# A minibinder against Fundicoccus ignavus shikimate kinase

Target, shikimate kinase: MILIGFMGAGKSTIARLLGKELGRPFIDIDTEIEKNLEMSISEYFAQRGETAFRQIELEVLKLALTTERIISTGGGCIETAAVRSLLKERQDVIFLRCSFDLLYERVTREAVASLRPLVNQKTKSELTALYESRLGYYQEVAQITIDTDALTPIEIVEEIQQLVHN

Starting binder: DDDDDDEEEEEEEEEEEESFLFTLGILEVVLGLAAEEGDDDEFTPRKRARYARVAAEYEAFLARRRQ

Folding the sequences together gives this model.
């Protein structure tokens, strides 16, 4: 199971809960990269650029796809054509679709807590444009879409289990 | 006939092996990119040293698994 979605969609929370329900480990791609870089993704972007980061991201995703882990992806991984090709071959890519207004509220709250410093450097209009530019990619690669605005994390996990099982 | 115990141990070993492979895979890409750019000072030597250490730990893991 691979979870995709914009920043603030709750991908890592849902991956962890799915892992508990299914007795499977999970991996958060961004967390694994930061752990091994021993720096934040934003610091790595500043030093080496986006292209270098996307190469690392692709390699980690390829490895994760060979495992039984529940995978939480970074919000921008679908911008890479090779990533979209890999995900289209799957039957278990789940788009957690959340309205932009809710995502923006979450992301802004997290940025105040210094969890996502790069978001503080973008206007709401710039984040809206990023969100809209990525929606097509999420829809292109996902086999399952869950509308999450009115659902709790437990309800999201239950819906995923019903749709994937059946 | 303790299939559940054997299966649980195999899953733990698989997860441990996967952790090594994620670390080695990430560092291989990082070091390959640094070599193409002509290197920097502090970041690359630290990552090369960590790669060597983790590779040695992985070899030890594989040796224990064969026993």
């Amino acid at each position: 199971m691979i979870l995709i979605g914009f920043m603030g969609a709750g991908k890592s929370t849902i991956a962890r809960l799915l892992g508990k329900e299914l007795g499977r480990p999970f991996i958060d791609i961004d967390t694994e990269i930061e752990k091994n870089l021993e720096m934040s993704i934003s610091e790595y972007f500043a030093q080496r650029g986006e292209t270098a980061f996307r190469q690392i991201e692709l390699e980690v995703l390829k490895l994760a796809l060979t495992t039984e882990r529940i995978i939480s992806t970074g919000g921008g991984c679908i911008e890479t054509a090779a990533v979209r090709s890999l995900l289209k071959e799957r039957q278990d890519v789940i788009f957690l679709r959340c309205s932009f207004d809710l995502l923006y509220e979450r992301v802004t709250r997290e940025a105040v807590a210094s969890l996502r410093p790069l978001v503080n450097q973008k206007t709401k209009s710039e984040l809206t444009a990023l969100y809209e530019s990525r929606l097509g990619y999420y829809q292109e690669v996902a086999q399952i879409t869950i509308d999450t605005d009115a659902l709790t994390p437990i309800e999201i996990v239950e819906e995923i289990q019903q749709l994937v099982h059946n | 006939d303790d299939d559940d115990d054997d299966e649980e141990e195999e899953e733990e070993e698989e997860e441990e092996e996967e952790s090594f492979l994620f670390t080695l895979g990430i560092l291989e890409v990082v070091l390959g990119l640094a070599a193409e750019e002509g290197d920097d000072d502090e970041f690359t030597p630290r990552k090369r040293a960590r790669y060597a250490r983790v590779a040695a730990e992985y070899e030890a893991f594989l040796a224990r698994r064969r026993q």

All structures and changes in binding described here were computed, not measured.

## Helix 1 and the target's Leu63

The first mutation, L21K, replaced a leucine in the binder's helix 1 that only grazed the target's Leu63. Carrying L21K, the binder was predicted to be impaired relative to the starting design, the initial baseline. Lysine grazed the same residue, while the binder's Val29 lost contact with the target's Gln55. A charge may have been unwelcome beside a nonpolar side chain, though the local contacts hardly changed.

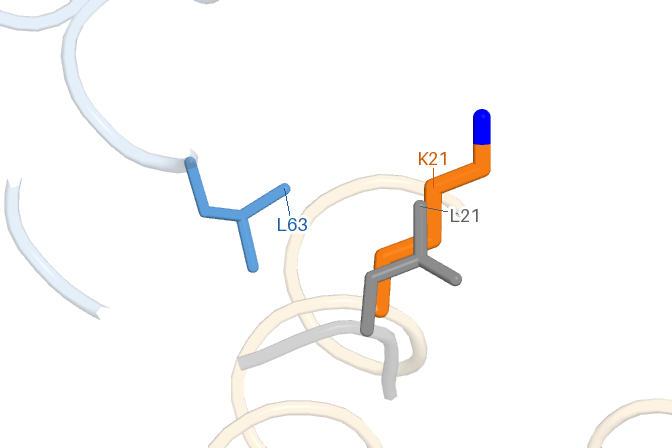
L21K beside the target's Leu63, with the old side chain gray, the new one orange and target residues blue. Throughout, dashed lines are the polar contacts of just the one model drawn; the text goes by what most predictions agree on, which may be fewer bonds.

F22Q changed the neighboring phenylalanine, which lay against the target's Ile27, Glu32, Val60, Leu63, Ala64 and Arg69. The prediction flagged a large possible affinity loss, and the variant could not be placed reliably on the target. A smaller, polar glutamine was probably a poor substitute for an aromatic ring on this largely hydrophobic patch.

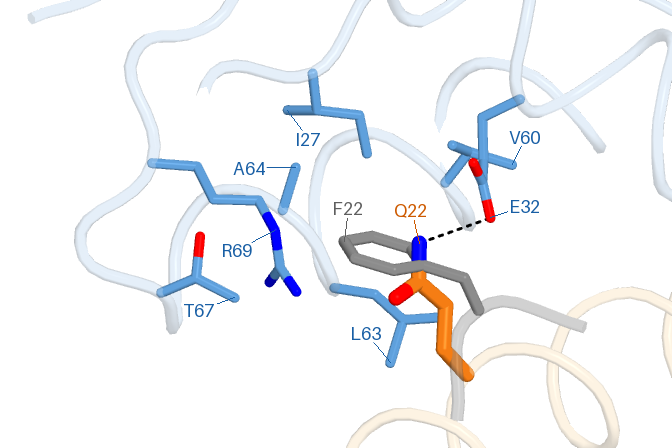
F22Q with the target's Ile27, Glu32, Val60, Leu63, Ala64, Thr67 and Arg69.

## The loop and helix 2

P45Q replaced a proline in the binder's helix 2 that had no consistent contact with the target. The thing to know about P45Q is that it strengthened the predicted interaction, and it joined the baseline. Gln45 made no steady contact either, but the binder's Ile26 now reached the target's Ile33. The benefit was presumably indirect: removing proline's backbone constraint may have let the helices settle differently.

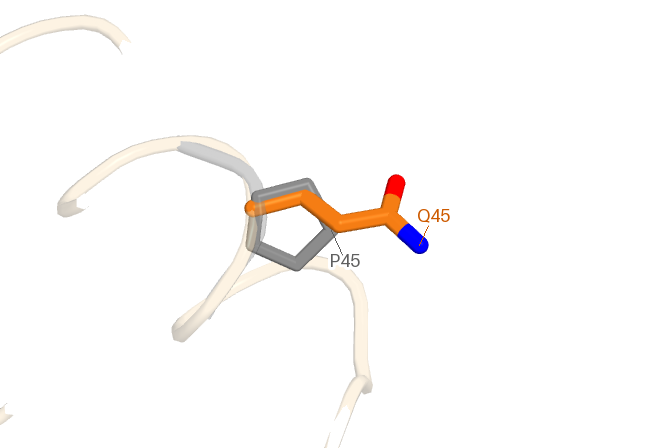
P45Q, with no target residue near enough to be drawn.

D41I altered an aspartate in the binder's loop that formed a salt bridge with the target's Arg48. Adding D41I was expected to make binding weaker. Isoleucine found no lasting partner, and binder residues Ile26 and Val29 lost some of their packing. An uncharged side chain cannot pair with arginine, so the missing bridge was the likeliest cause.

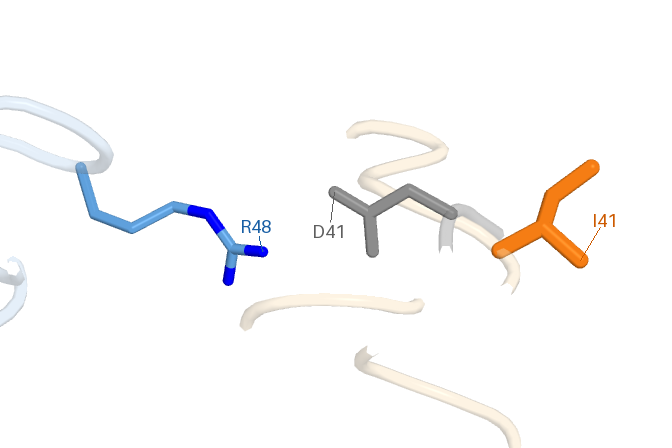
D41I and the target's Arg48.

K47H changed a helix 2 lysine that rested against the target's Leu37, hydrogen-bonded to its backbone and formed a salt bridge with the target's Glu38. Binding-wise, the modelled variant was essentially unchanged, and the baseline stayed. Histidine kept the hydrogen bond and lay against both residues. It gave up the salt bridge, but the binder's Arg46 formed one with Glu38, which may have compensated.

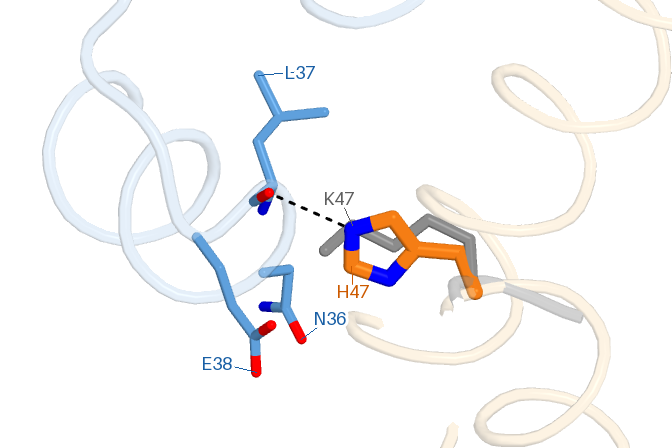
K47H with the target's Asn36, Leu37 and Glu38.

## The contact faces of both helices

F22Y added a hydroxyl to the binder's ring on the hydrophobic patch around the target's Ile27 and Leu63. Carrying F22Y, the binder was impaired in predicted binding compared with the baseline. Tyrosine kept most of the contacts but lost the target's Val60 and Arg69. The extra bulk and polarity probably shifted the ring, suggesting that being aromatic was not enough here.

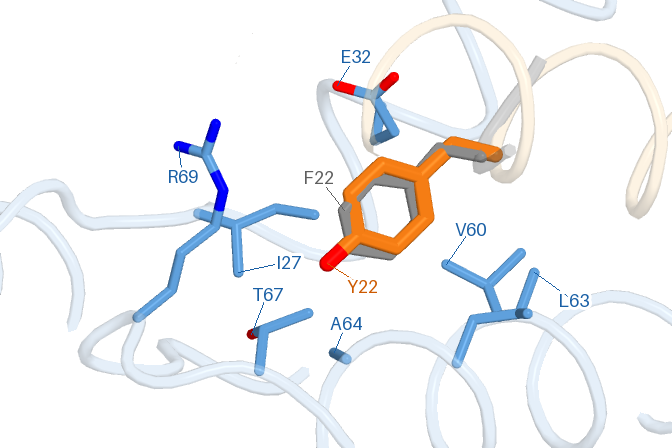
F22Y among the target's Ile27, Glu32, Val60, Leu63, Ala64, Thr67 and Arg69.

E15Q removed the charge from a helix 1 glutamate that touched the target's Pro25 and made a backbone hydrogen bond with the target's Arg69. The calculation flagged it as probably neutral for affinity, and it was not kept. Glutamine stayed against Pro25 without the hydrogen bond, so neither that bond nor the charge appeared essential.

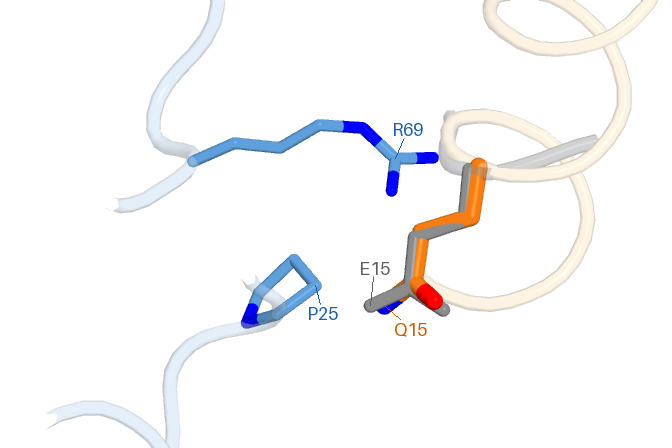
E15Q with the target's Pro25 and Arg69.

F43L replaced a helix 2 phenylalanine that, in the baseline, nestled against the target's Leu37, Met39 and Tyr44. Notably, this mutation greatly weakened the computed interaction. Leucine reached only Met39, and some helix 1 contacts disappeared too, including that of the binder's Phe22 with the target's Glu32. Although hydrophobic, leucine was apparently too small to span a surface that the broad ring had covered.

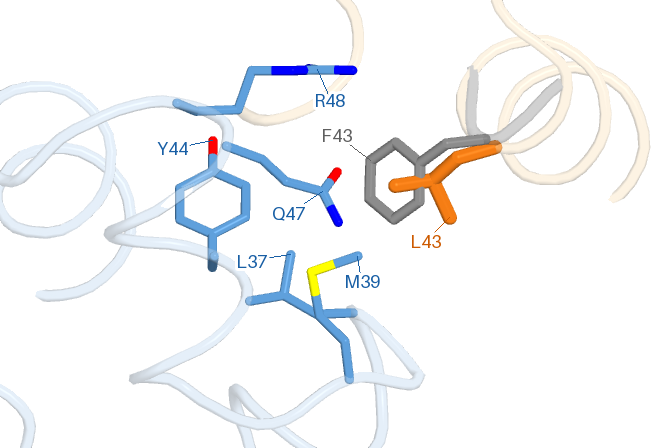
F43L with the target's Leu37, Met39, Tyr44, Gln47 and Arg48.

F22M put a flexible, nonpolar chain in place of the binder's ring, which covered target residues including Ile27, Val60, Leu63 and Arg69. Adding F22M was predicted to make binding weaker. Like tyrosine, methionine lost Val60 and Arg69 while keeping the rest. Together, the substitutions at this position suggested that the site needed both phenylalanine's shape and its nonpolar character.

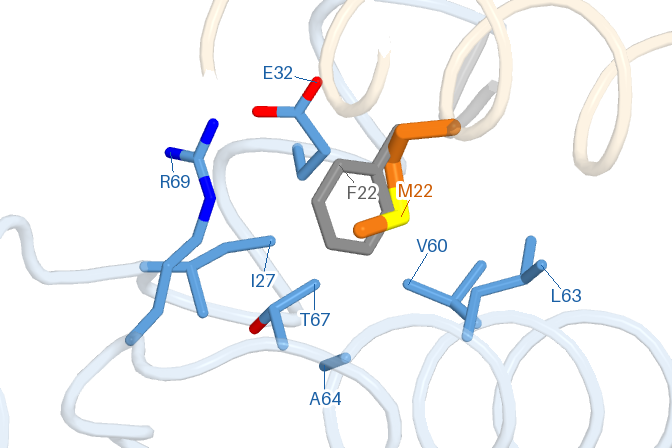
F22M against the target's Ile27, Glu32, Val60, Leu63, Ala64, Thr67 and Arg69.

T23S removed a methyl group from a helix 1 threonine that both leaned on and hydrogen-bonded to the target's Asn36. In modelled binding, the T23S variant was improved, and it became the baseline, with P45Q retained. Serine kept the hydrogen bond without the packing. The binder's Arg50 gained a salt bridge with the target's Glu38 while releasing the Asn36 backbone, and the binder's Phe22 lost contact with the target's Val60. The smaller side chain may have allowed a more favorable polar network around Asn36.

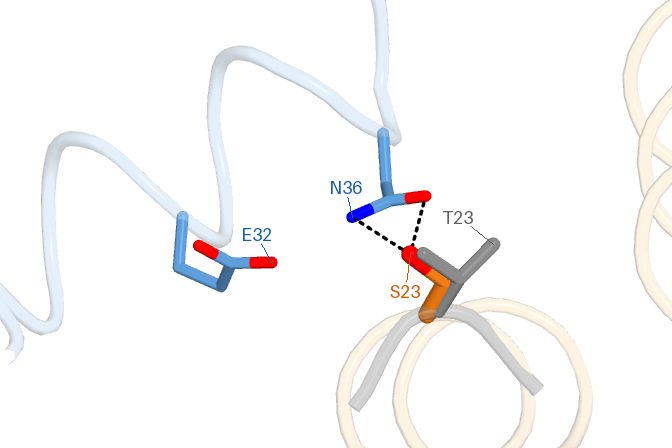
T23S with the target's Glu32 and Asn36.

K47R exchanged a binder lysine that now hydrogen-bonded to the backbone of the target's Asn36 and Leu37, touched Leu37 and paired with Glu38. Carrying K47R, the binder was about equal to the baseline in predicted binding, so lysine stayed. Arginine preserved all these interactions and added packing against Glu38. As with histidine, a side chain able to donate a hydrogen bond to the target's backbone seemed sufficient.

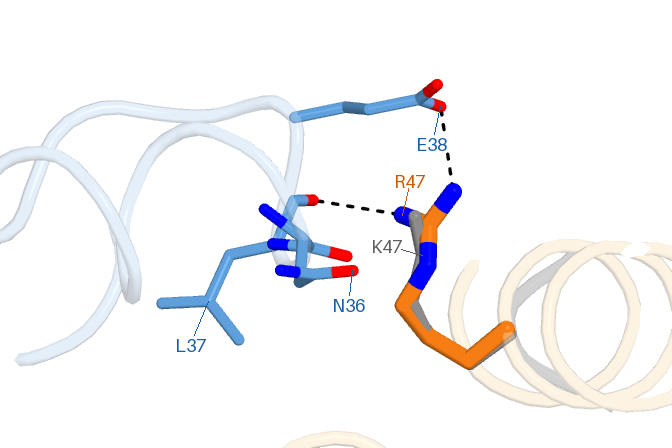
K47R beside the target's Asn36, Leu37 and Glu38.

## The rim of the interface and the region around the target's Arg48

G32R introduced a long, charged side chain at a helix 1 glycine with no steady target contact. The prediction flagged little or no effect on affinity, and the mutation was left out. Arginine only brushed the target's Gln55, probably too lightly to matter.

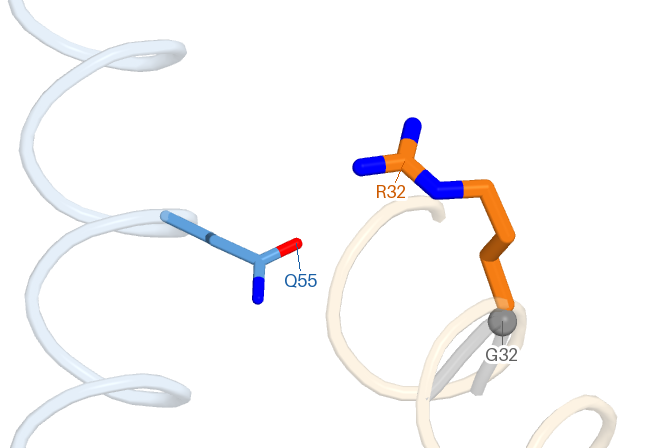
G32R and the target's Gln55.

E10M replaced a glutamate early in helix 1 that also lacked a consistent target partner. The thing to know here is that the computed interaction stayed about the same, as did the baseline. Methionine remained clear of the target, so its hydrophobic chain presumably had nothing there to bury itself against.

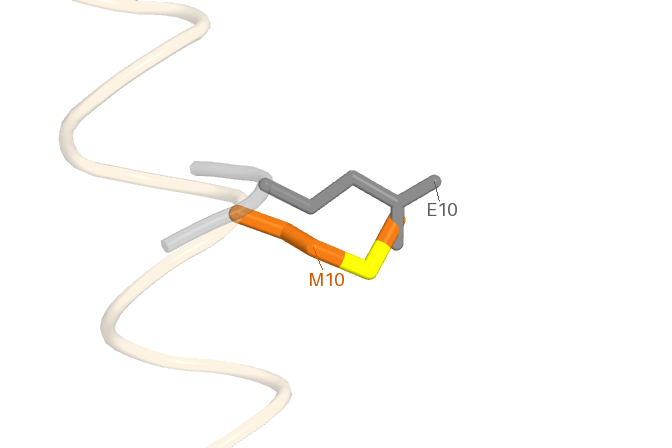
E10M, with no target residue within drawing range.

D39Y changed a loop aspartate in marginal contact with the target's Arg48. Adding D39Y was expected to make binding no different, and it was not carried forward. Tyrosine did settle against Arg48. Aromatic rings can interact favorably with arginine, but any gain may have been offset by losing a nearby negative charge.

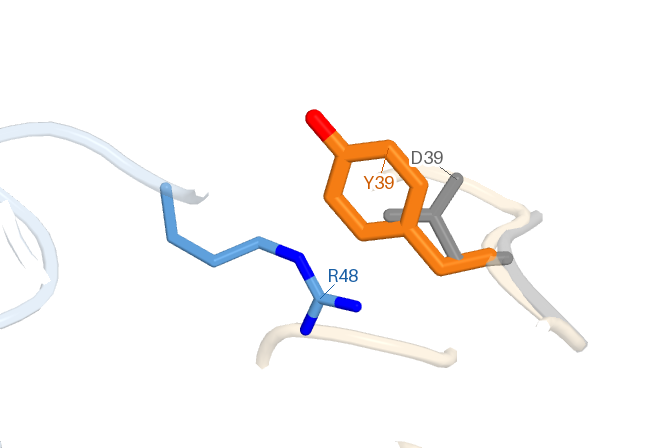
D39Y beside the target's Arg48.

L33M replaced a helix 1 leucine resting on the target's Ala52. Binding-wise, the variant was predicted to be about unchanged, and leucine remained. Methionine reached the target's Gln55 and Ile56 as well, and the binder's Asp39 formed a salt bridge with the target's Arg48. Additional contacts need not improve a design; here, the cost of ordering a flexible chain may have cancelled their benefit.

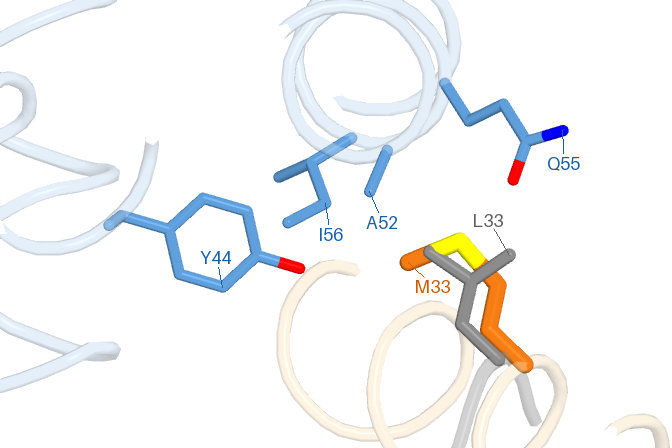
L33M with the target's Tyr44, Ala52, Gln55 and Ile56.

D39N swapped the loop aspartate that skimmed the target's Arg48 for its neutral amide counterpart. Carrying D39N, the binder matched the baseline in modelled binding, and the mutation was not adopted. Asparagine made the same faint contact. Taken with the tyrosine variant, this suggested that the interface depended little on the binder's charge at position 39.

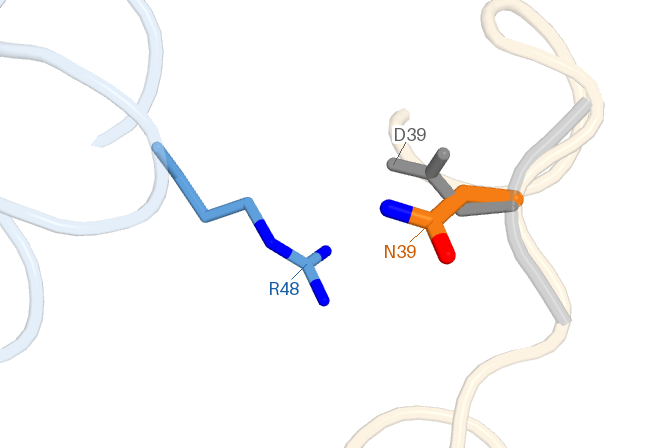
D39N near the target's Arg48.

R50H replaced a helix 2 arginine that hydrogen-bonded to the target's Asn36 and lay against its Glu38 in a salt bridge. The calculation flagged a probably neutral change in affinity, and the baseline stood. Histidine merely rested against Asn36, and the binder's Lys47 lost its hydrogen bond to the target's Leu37 backbone. The contacts did not explain this tolerance, which also cautioned against crediting Arg50's salt bridge for the earlier T23S gain.

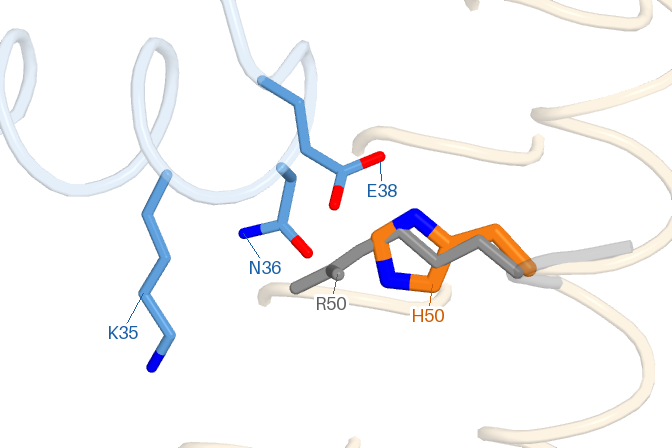
R50H with the target's Lys35, Asn36 and Glu38.

D41W placed a large aromatic ring where the binder's aspartate paired with the target's Arg48. The point to note is that it weakened the predicted interaction. Tryptophan made no steady contact, and packing elsewhere rearranged, with both gains and losses. Isoleucine had likewise removed the salt bridge without replacing it, supporting the inference that this position needed its negative charge.

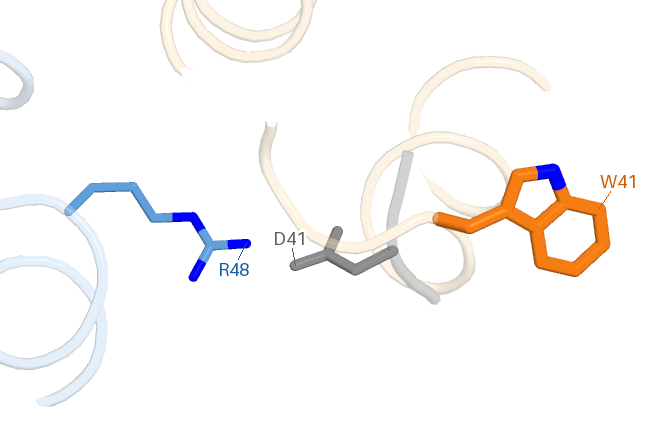
D41W and the target's Arg48.

L33P put a proline into helix 1 in place of the leucine touching the target's Ala52. Adding L33P was expected to make binding weaker. Proline had no lasting target contact, although the binder's Phe43 now touched the target's Arg48. Unlike leucine or methionine, proline offers little reach and cannot donate a helical backbone hydrogen bond, so it may also have distorted the helix.

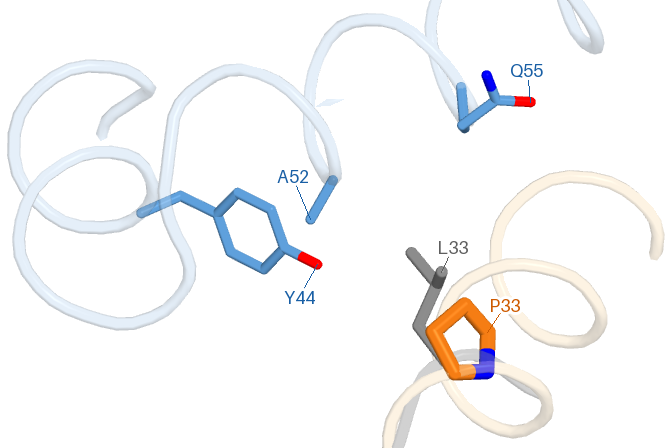
L33P with the target's Tyr44, Ala52 and Gln55.

## The whole interface

The best design carried P45Q and T23S. Its predicted binding was far better than that of the starting design, and its interface was modelled with confidence.

Final binder: DDDDDDEEEEEEEEEEEESFLFSLGILEVVLGLAAEEGDDDEFTQRKRARYARVAAEYEAFLARRRQ

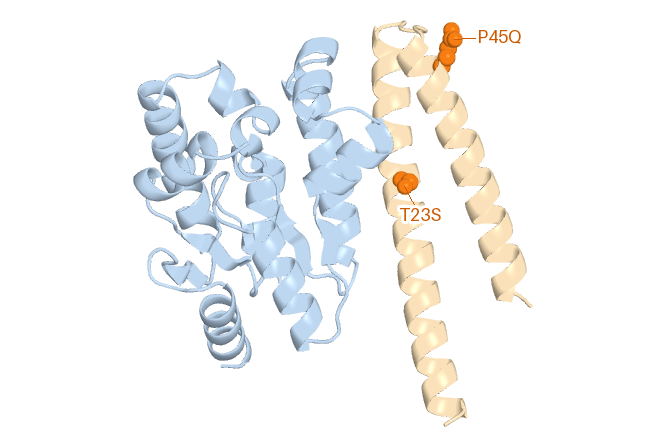
The final complex, with the target pale blue, the binder pale orange and side chains differing from the start shown as orange spheres.

The predictions favored phenylalanine at binder position 22, against the target's patch around Ile27, Leu63 and Ala64, and at position 43, against the target's Met39 and Tyr44. Between these anchors, the binder's Ile26, Val29 and Val30 covered the target's Ile56 and its surroundings, though they were never varied. Binder position 33 accepted leucine or methionine over the target's Ala52.

Among polar residues, the predictions favored aspartate at binder position 41 to pair with the target's Arg48, and a small hydroxyl at position 23 to bond with the target's Asn36. Lysine, arginine and histidine all served at position 47, each bonding to the target's Leu37 backbone. Glutamine was preferred to proline at position 45 despite making no steady contact, while binder positions 10, 15, 32, 39 and 50 tolerated the substitutions tried.

On this computed evidence, the changes to avoid in the binder were replacing either phenylalanine anchor, trading Asp41 for a hydrophobic residue, and introducing lysine at position 21 or proline at position 33.